# Designing a nanobody against a DUF3775 domain-containing protein

The target, a DUF3775 domain-containing protein from Phyllobacteriaceae: MANPPIDQAGTDFGGLTVALEKVCFIIFKARSFDAKYPAPVRDPASNPTDDGDLSVLADYPDDPEWAEMTSLISALNVDEQADLIALMWLGRGEYTAEDWDTVREEAARSRNEQTARYLCGTPLLADHLSNGLSELDLSCEEYELAHL

The starting nanobody, numbered sequentially along its chain: QVQLVESGGGLVQAGGSLRLSCAASGRTFRIFAIGWFRQAPGKEREIVGAIFLDVRATYYADSVRGRVTISRDYAQNTVYLQMNSLKPEDTAVYYCAANRNLDVDLMTRPEEYDYWGQGTQVTVSS

In silico complex, binder last:
């Protein structure tokens, strides 16, 4: 099956550059991780250290599932990482599917070397990615049935 | 693109309170952080505090810690700086600034912010 060259639409299915199987695998792994680290309650009186010793995002470098998740996302190319960011924003309800081209463009511009940590530190990542796929009329149903 | 407009400045007596507002419009792209800065006459622009919108974290400079609170009204797309127990040394032009990058580190320097409001004058009389 040959895909036509695409300057505007991105792909034949839903505008994703990243393969659906890769997204579904990430969703599967993220559900296991999300169960371990529910969203934290933040103390508004707290300050992080400002000398570069502390990040404003969660970080679990000693957790093997965290390390696996960040490695999976970091191994994706920049366009694929932008797709994940865009899917997450779409699934969080911040945009609609009609905005998809705009969301991808914003995600591509926002993407940087911190993307894996940003995504993995986002509460309910698996739900957001799954909802984002659904907004694009995609589903992990076949992947879940074949569960690796 | 993003337009930031500060309001709420004015003249207040020492010990008083003010609430500044930073309204953002023209949402063609995502904002990850809003910083409040101030510049007193003859001084460099310095951070007052910041709010990191995705992670809902806040930072306050030592000179104002305990006296200021930053909050967000998601419905009105507005960030507030509540200042209490104001001192004459708090007199300055106050600016809000926005960052559009996925930064996971604390951003305290003005050059780390992409978009700036026009500023609002706060004057604290002794």
């Amino acid at each position: 099956m040959a895909n036509p060259p695409i300057d505007q639409a991105g792909t034949d299915f839903g505008g994703l550059t990243v393969a659906l199987e890769k997204v579904c695998f990430i969703i599967f792994k993220a559900r296991s991780f999300d169960a371990k680290y529910p969203a934290p309650v933040r103390d508004p009186a707290s300050n992080p250290t400002d000398d570069g010793d502390l990040s404003v995002l969660a970080d679990y470098p000693d957790d093997p599932e965290w390390a696996e998740m960040t490695s999976l996302i970091s191994a994706l190319n920049v366009d694929e990482q932008a797709d994940l960011i865009a899917l997450m924003w779409l699934g969080r309800g911040e945009y609609t599917a009609e905005d998809w081209d705009t969301v991808r463009e914003e995600a591509a511009r926002s993407r940087n070397e911190q993307t894996a940590r940003y995504l993995c530190g986002t509460p309910l990542l698996a739900d957001h990615l799954s909802n984002g796929l659904s907004e694009l009329d995609l589903s992990c149903e076949e992947y879940e049935l074949a569960h690796l | 693109q993003v337009q930031l407009v500060e309001s709420g400045g004015g003249l207040v007596q020492a010990g008083g309170s003010l609430r500044l507002s930073c309204a953002a419009s023209g949402r063609t792209f995502r904002i990850f952080a809003i910083g409040w800065f101030r510049q007193a006459p003859g001084k460099e622009r310095e951070i007052v505090g910041a709010i990191f919108l995705d992670v809902r974290a806040t930072y306050y400079a030592d000179s104002v810690r305990g006296r200021v609170t930053i909050s967000r009204d998601y419905a009105q797309n507005t960030v507030y700086l509540q200042m209490n127990s104001l001192k004459p040394e708090d007199t300055a032009v106050y600016y809000c600034a926005a960052n559009r990058n996925l930064d996971v580190d604390l951003m305290t320097r003005p050059e780390e912010y992409d978009y700036w409001g026009q500023g609002t004058q706060v004057t604290v009389s002794s």

All structures and outcomes here are predictions from a structural model, plausible but not verified by measurement.

## Around target R109 and W89

Round 1. Will F29A/V104Q let the binder engage the target more strongly?

Result: No, it is predicted to bind about as strongly, and the starting sequence remains the working design. In CDR1, F29 rests against target R109, whereas alanine only grazes target E106. In CDR3, V104 packs on target L57, while glutamine lies against target V56 and forms a backbone hydrogen bond with it. Binder L106 adds another with target L54. Either both positions are tolerant, or gains and losses cancel.

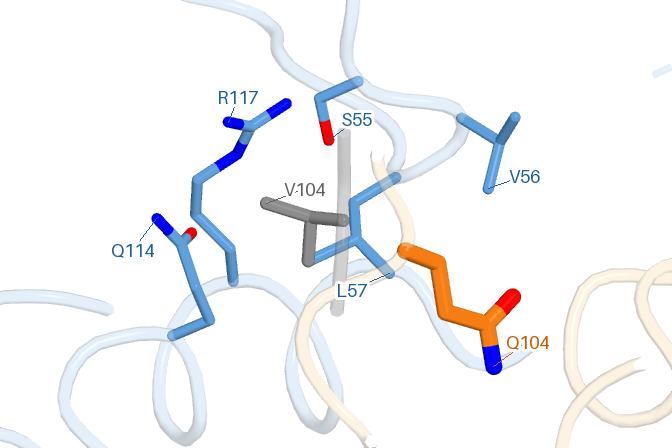
V104Q near target V56, L57 and R117, with the old side chain gray, the new one orange and target residues blue. These views use one predicted model apiece and draw its polar contacts as dashes; the text counts only contacts that most of the models share.

Round 2. Does F29D gain or lose affinity compared with the working design?

Result: It loses a great deal of predicted affinity and is dropped. The model finds no reliable pose. Aspartate might seem a natural partner for target R109, but target E106 is also close. Since alanine is tolerated here, at least alongside V104Q, the negative charge is a likelier culprit than the missing ring.

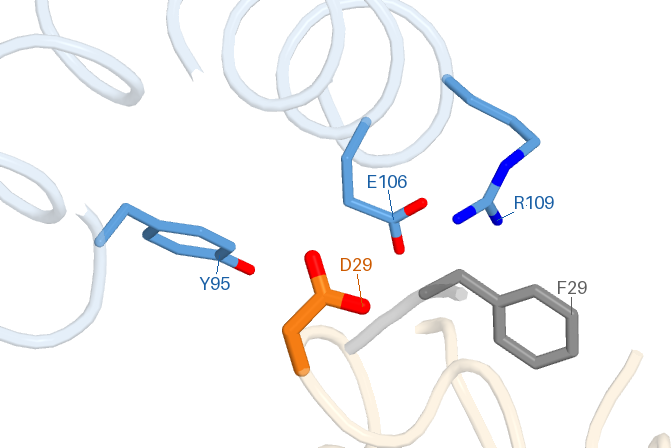
F29D, laid onto the earlier design's pose, with target Y95, E106 and R109.

Round 3. Which binds more strongly, R100T or the working design?

Result: The working design is predicted to be stronger, and it stays. R100, in CDR3, packs against target R109 despite their shared positive charge. Threonine removes that repulsion, yet leaves the binding pose uncertain. Arginine's length, or its attraction to nearby target E106, may outweigh the cost.

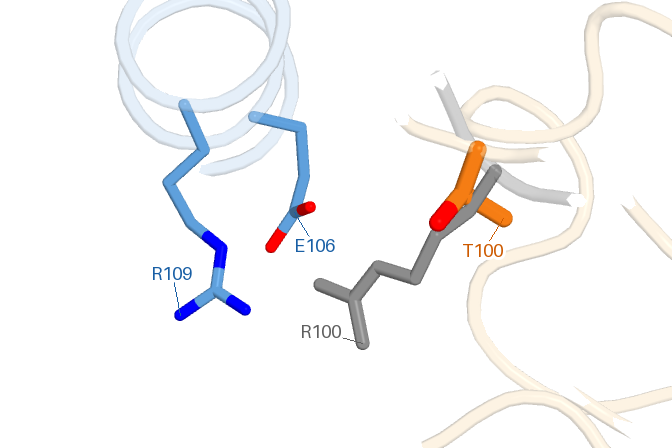
R100T beside target E106 and R109.

Round 4. Is R100E an upgrade?

Result: No, it is a large predicted downgrade and is discarded. Glutamate could in principle pair with target R109, but no dependable pose emerges. Going from positive to neutral to negative at this position is progressively worse, which suggests that target E106 matters more to it than R109 does.

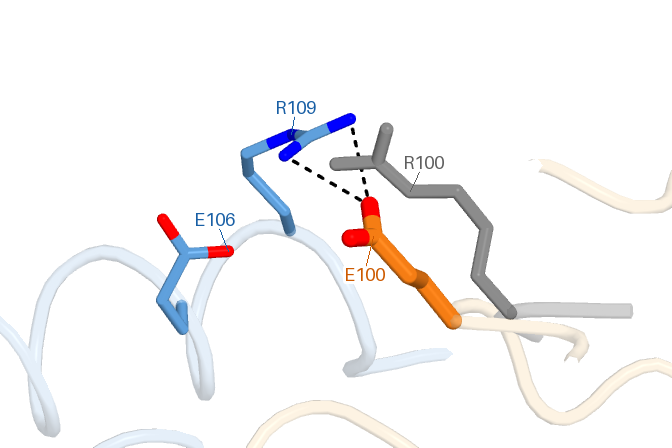
R100E with target E106 and R109.

Round 5. Will F29E/F32M strengthen the binder's hold on the target?

Result: No, the modelled hold is far weaker, and neither swap is kept. The working design sets F29 against target R109 and F32 against target W89, S110 and Y118, while the variant cannot be placed with confidence. It puts an acid at position 29 again and also trades a rigid ring for a flexible chain, so the blame cannot be divided.

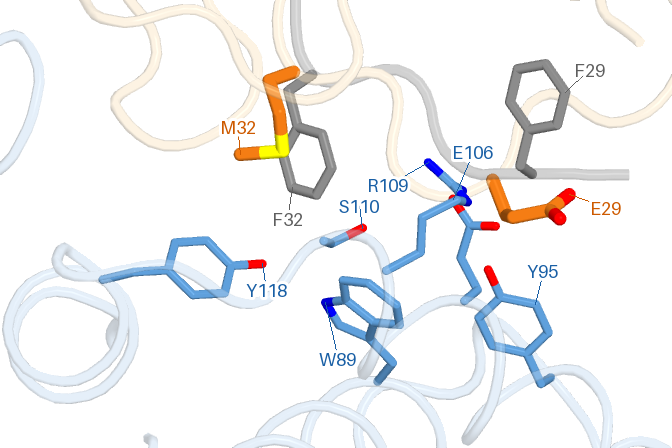
F29E/F32M, laid onto the earlier design's pose, with target W89, E106, R109, S110 and Y118.

Round 6. Does F32L raise or lower affinity?

Result: Predicted affinity falls sharply, so F32 stays. Leucine is hydrophobic too, but it gives no trustworthy pose. This lone swap suggests that the patch formed by target W89, S110 and Y118 needs the size and flat face of an aromatic ring.

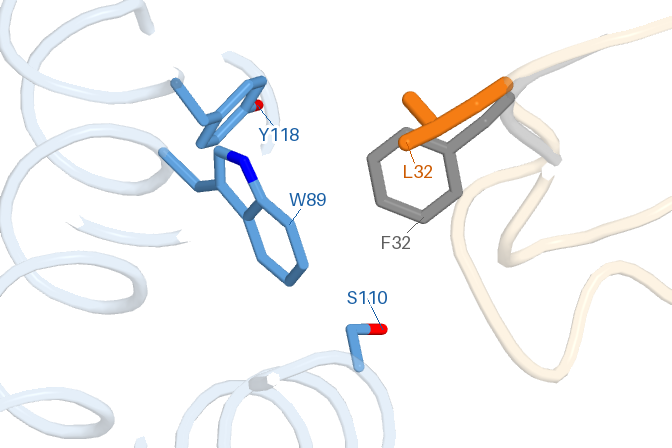
F32L, laid onto the earlier design's pose, with target W89, S110 and Y118.

## CDR3 and CDR2 beside target V56

Round 7. How does L106I/T108I rank against the working design?

Result: The variant appears stronger in the model and becomes the working design. Binder L106 only brushes target L54, whereas isoleucine packs on target L54 and V56 and forms a backbone hydrogen bond with L54. Position 108 has no steady contact before or after. Elsewhere, binder L102 gains target N112, and binder V104 gains target R117 and Y118. These β-branched isoleucines may help seat CDR3, but neither can be credited alone.

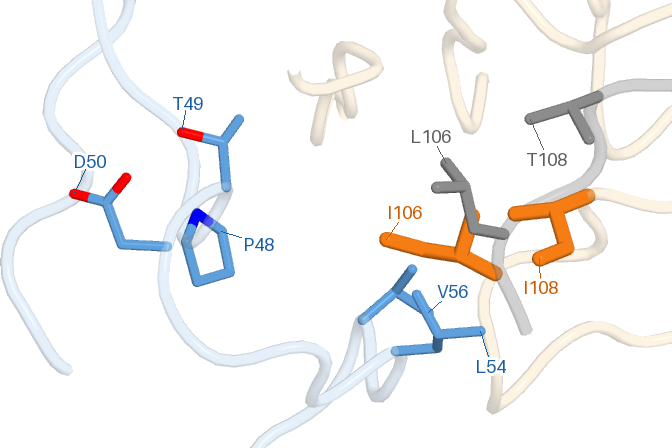
L106I/T108I near target D50, L54 and V56.

Round 8. Is F52H an upgrade?

Result: Yes, a large predicted upgrade, and it joins the working design. In CDR2, F52 packs on target V56, while histidine packs on target Y118 and the pose shifts. Binder F32 picks up contact with Y118 too, and binder V55 and R56 reach target G121 and P123, respectively. Binder V55 and V104 lose target L57, and binder L102 loses target T115. The smaller, more polar ring plausibly lets the binder settle better around Y118.

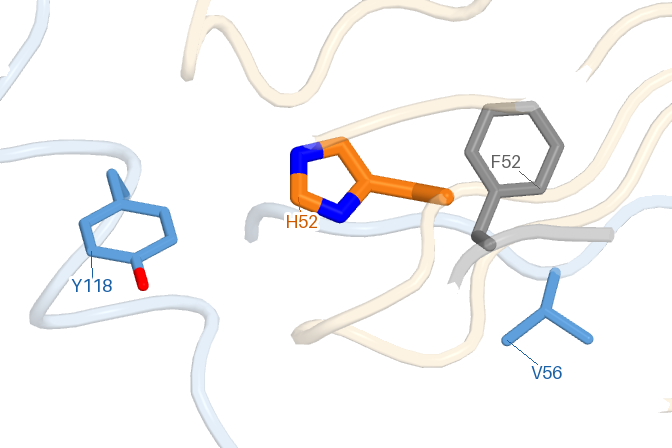
F52H with target V56 and Y118.

## From target Q114 to the W89 patch

Round 9. Will R30W/L102H make the binder engage more strongly?

Result: No, predicted binding is much weaker, and both swaps are set aside. Binder R30 packs on target W89 and E106, makes a backbone hydrogen bond to E106 and forms a salt bridge with target E94. Binder L102 fits against target S110, N112, Q114 and Y118. The variant has no convincing pose. Tryptophan may be too bulky, or histidine too polar for the leucine's place, but the pair cannot tell us which.

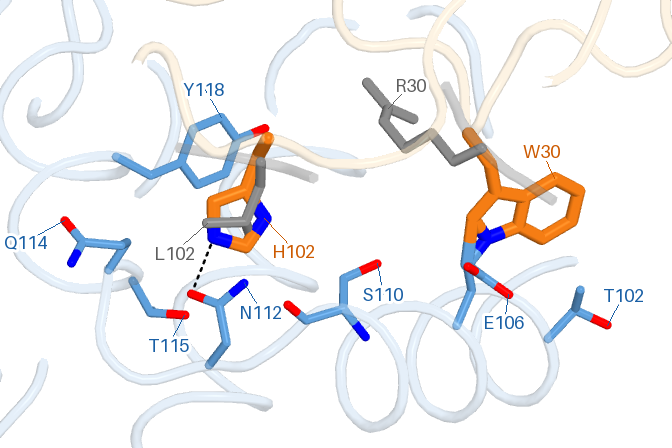
R30W/L102H with target E106, S110, N112, Q114 and Y118.

Round 10. Does D103Y gain or lose affinity?

Result: It loses predicted affinity, so D103 is retained. Both aspartate and tyrosine pack on target Q114, so the larger ring finds no new partner. The pose shifts, and binder V104 loses target A58. The added bulk may nudge CDR3 out of place, though the contacts explain little.

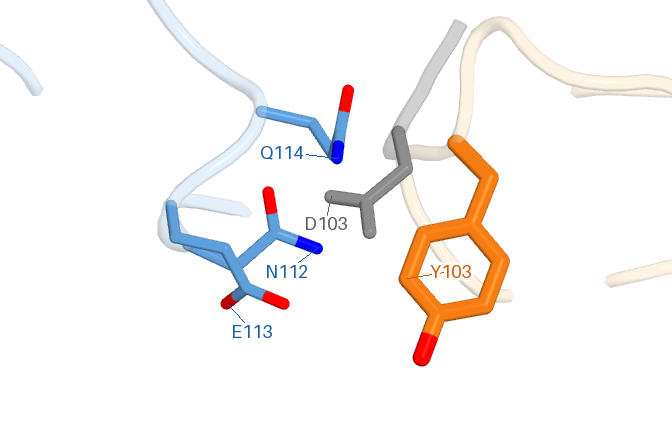
D103Y beside target N112, E113 and Q114.

Round 11. Which binds more strongly, Y59R/V104P or the working design?

Result: Neither; they look equivalent in the model, and the working design is unchanged. In CDR2, Y59 hardly reaches target S55, while arginine packs on target D53. Binder V104 lies against target A58, R117 and Y118, whereas proline sits on target V56 and L57. The pose shifts, bringing binder V55 onto target T122. This part of the surface seems to accept several arrangements.

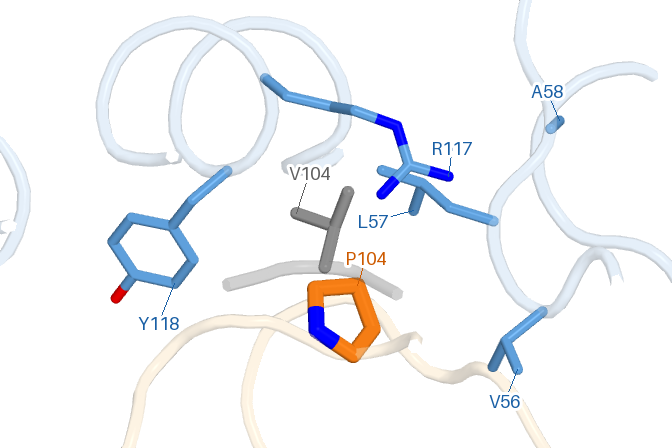
V104P among target V56, L57, A58, R117 and Y118.

Round 12. Is R30H an upgrade?

Result: Yes, a predicted upgrade, and it is carried forward. Histidine keeps arginine's packing on target W89 and E106 and its backbone hydrogen bond to E106. It gives up the salt bridge with target E94, but sheds the like-charge contact with target R92 and gains a hydrogen bond to target Y95. Binder A57 also meets target L57, while binder V104 loses target A58. A compact, mostly neutral ring probably suits this spot of mixed charge.

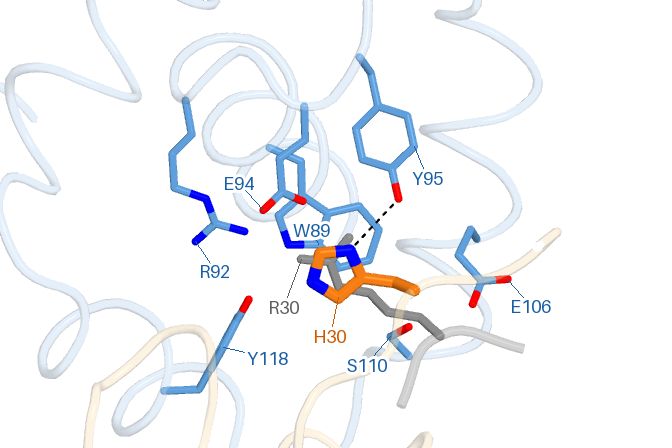
R30H among target W89, R92, E94, Y95 and E106.

Round 13. Will H30W/F32M tighten binding?

Result: No, binding is expected to be far weaker, and the working design stands. Without a reliable pose, neither the hydrogen bond from binder H30 to target Y95 nor the packing of binder F32 on target W89, S110 and Y118 can be counted on. Both swaps have appeared in other poorly performing pairs, but never alone. Given F32L, losing the ring at position 32 could be explanation enough.

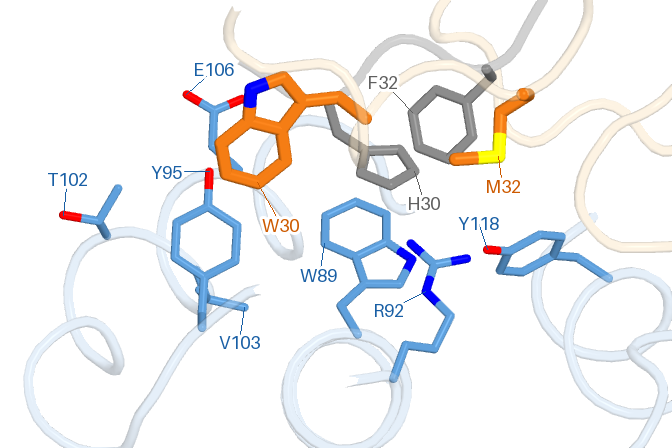
H30W/F32M with target W89, R92, Y95, E106 and Y118.

## CDR2 position 56 and CDR3 position 106

Round 14. Does R56G gain or lose affinity?

Result: Neither; predicted affinity is conserved, and R56 stays. This binder arginine packs on target D43 and forms a salt bridge with it, while glycine makes no steady contact. Binder A57 also loses target L57, and binder R72 comes close to the like charge of target R92. The salt bridge evidently adds little, perhaps because water competes for both charges.

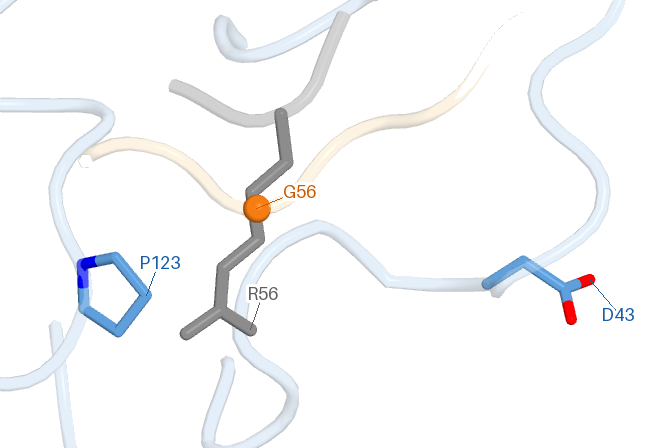
R56G with target D43 and P123.

Round 15. How does I106L rank against the working design?

Result: Their predicted binding is about equal, so I106 remains. By now, neither isoleucine nor the original leucine touches the target steadily. The pose shifts, with binder V55 gaining target T122 and binder A57 losing target L57. Isoleucine seems unnecessary in this background, although that does not show which swap helped in round 7.

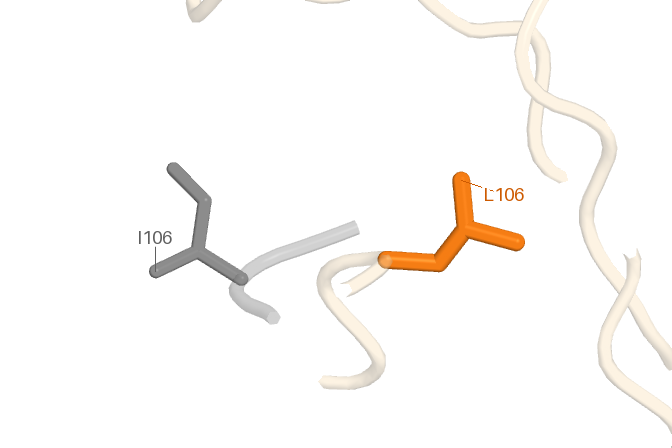
I106L, with the old binder laid onto the new pose and no target residue close enough to draw.

## The assembled interface

The best design carries R30H/F52H/L106I/T108I. It has a confidently modelled interface and is predicted to bind far more strongly than the starting nanobody.

Its sequence: QVQLVESGGGLVQAGGSLRLSCAASGRTFHIFAIGWFRQAPGKEREIVGAIHLDVRATYYADSVRGRVTISRDYAQNTVYLQMNSLKPEDTAVYYCAANRNLDVDIMIRPEEYDYWGQGTQVTVSS

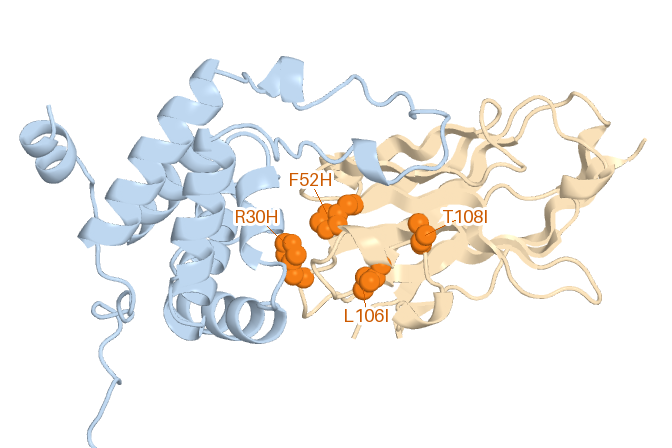
The whole final complex, with the target pale blue, the binder pale orange and side chains that differ from the start as orange spheres.

The predictions favor a binder built around target W89 and Y118. They call for phenylalanine at binder position 32, touching both, histidine at 52 against Y118, and histidine at 30, packing on W89 and hydrogen bonding to target Y95. Binder L102 also lies on Y118, and binder D54 hydrogen bonds to it while forming a salt bridge with target R92, though neither is tested alone.

In CDR3, they favor arginine at 100, which in the final model forms a salt bridge with target E106 despite the neighboring R109, and aspartate over tyrosine at 103. Binder positions 56 and 106 look more forgiving, as do 59 and 104 on the evidence of paired swaps.

The predictions argue against acids at binder positions 29 and 100, threonine at 100 and a nonaromatic residue at 32. Tryptophan at 30 and histidine at 102 are suspect, but only from paired swaps. Overall, this target appears to reward well-fitted rings, and charges chosen with all their neighbors in mind.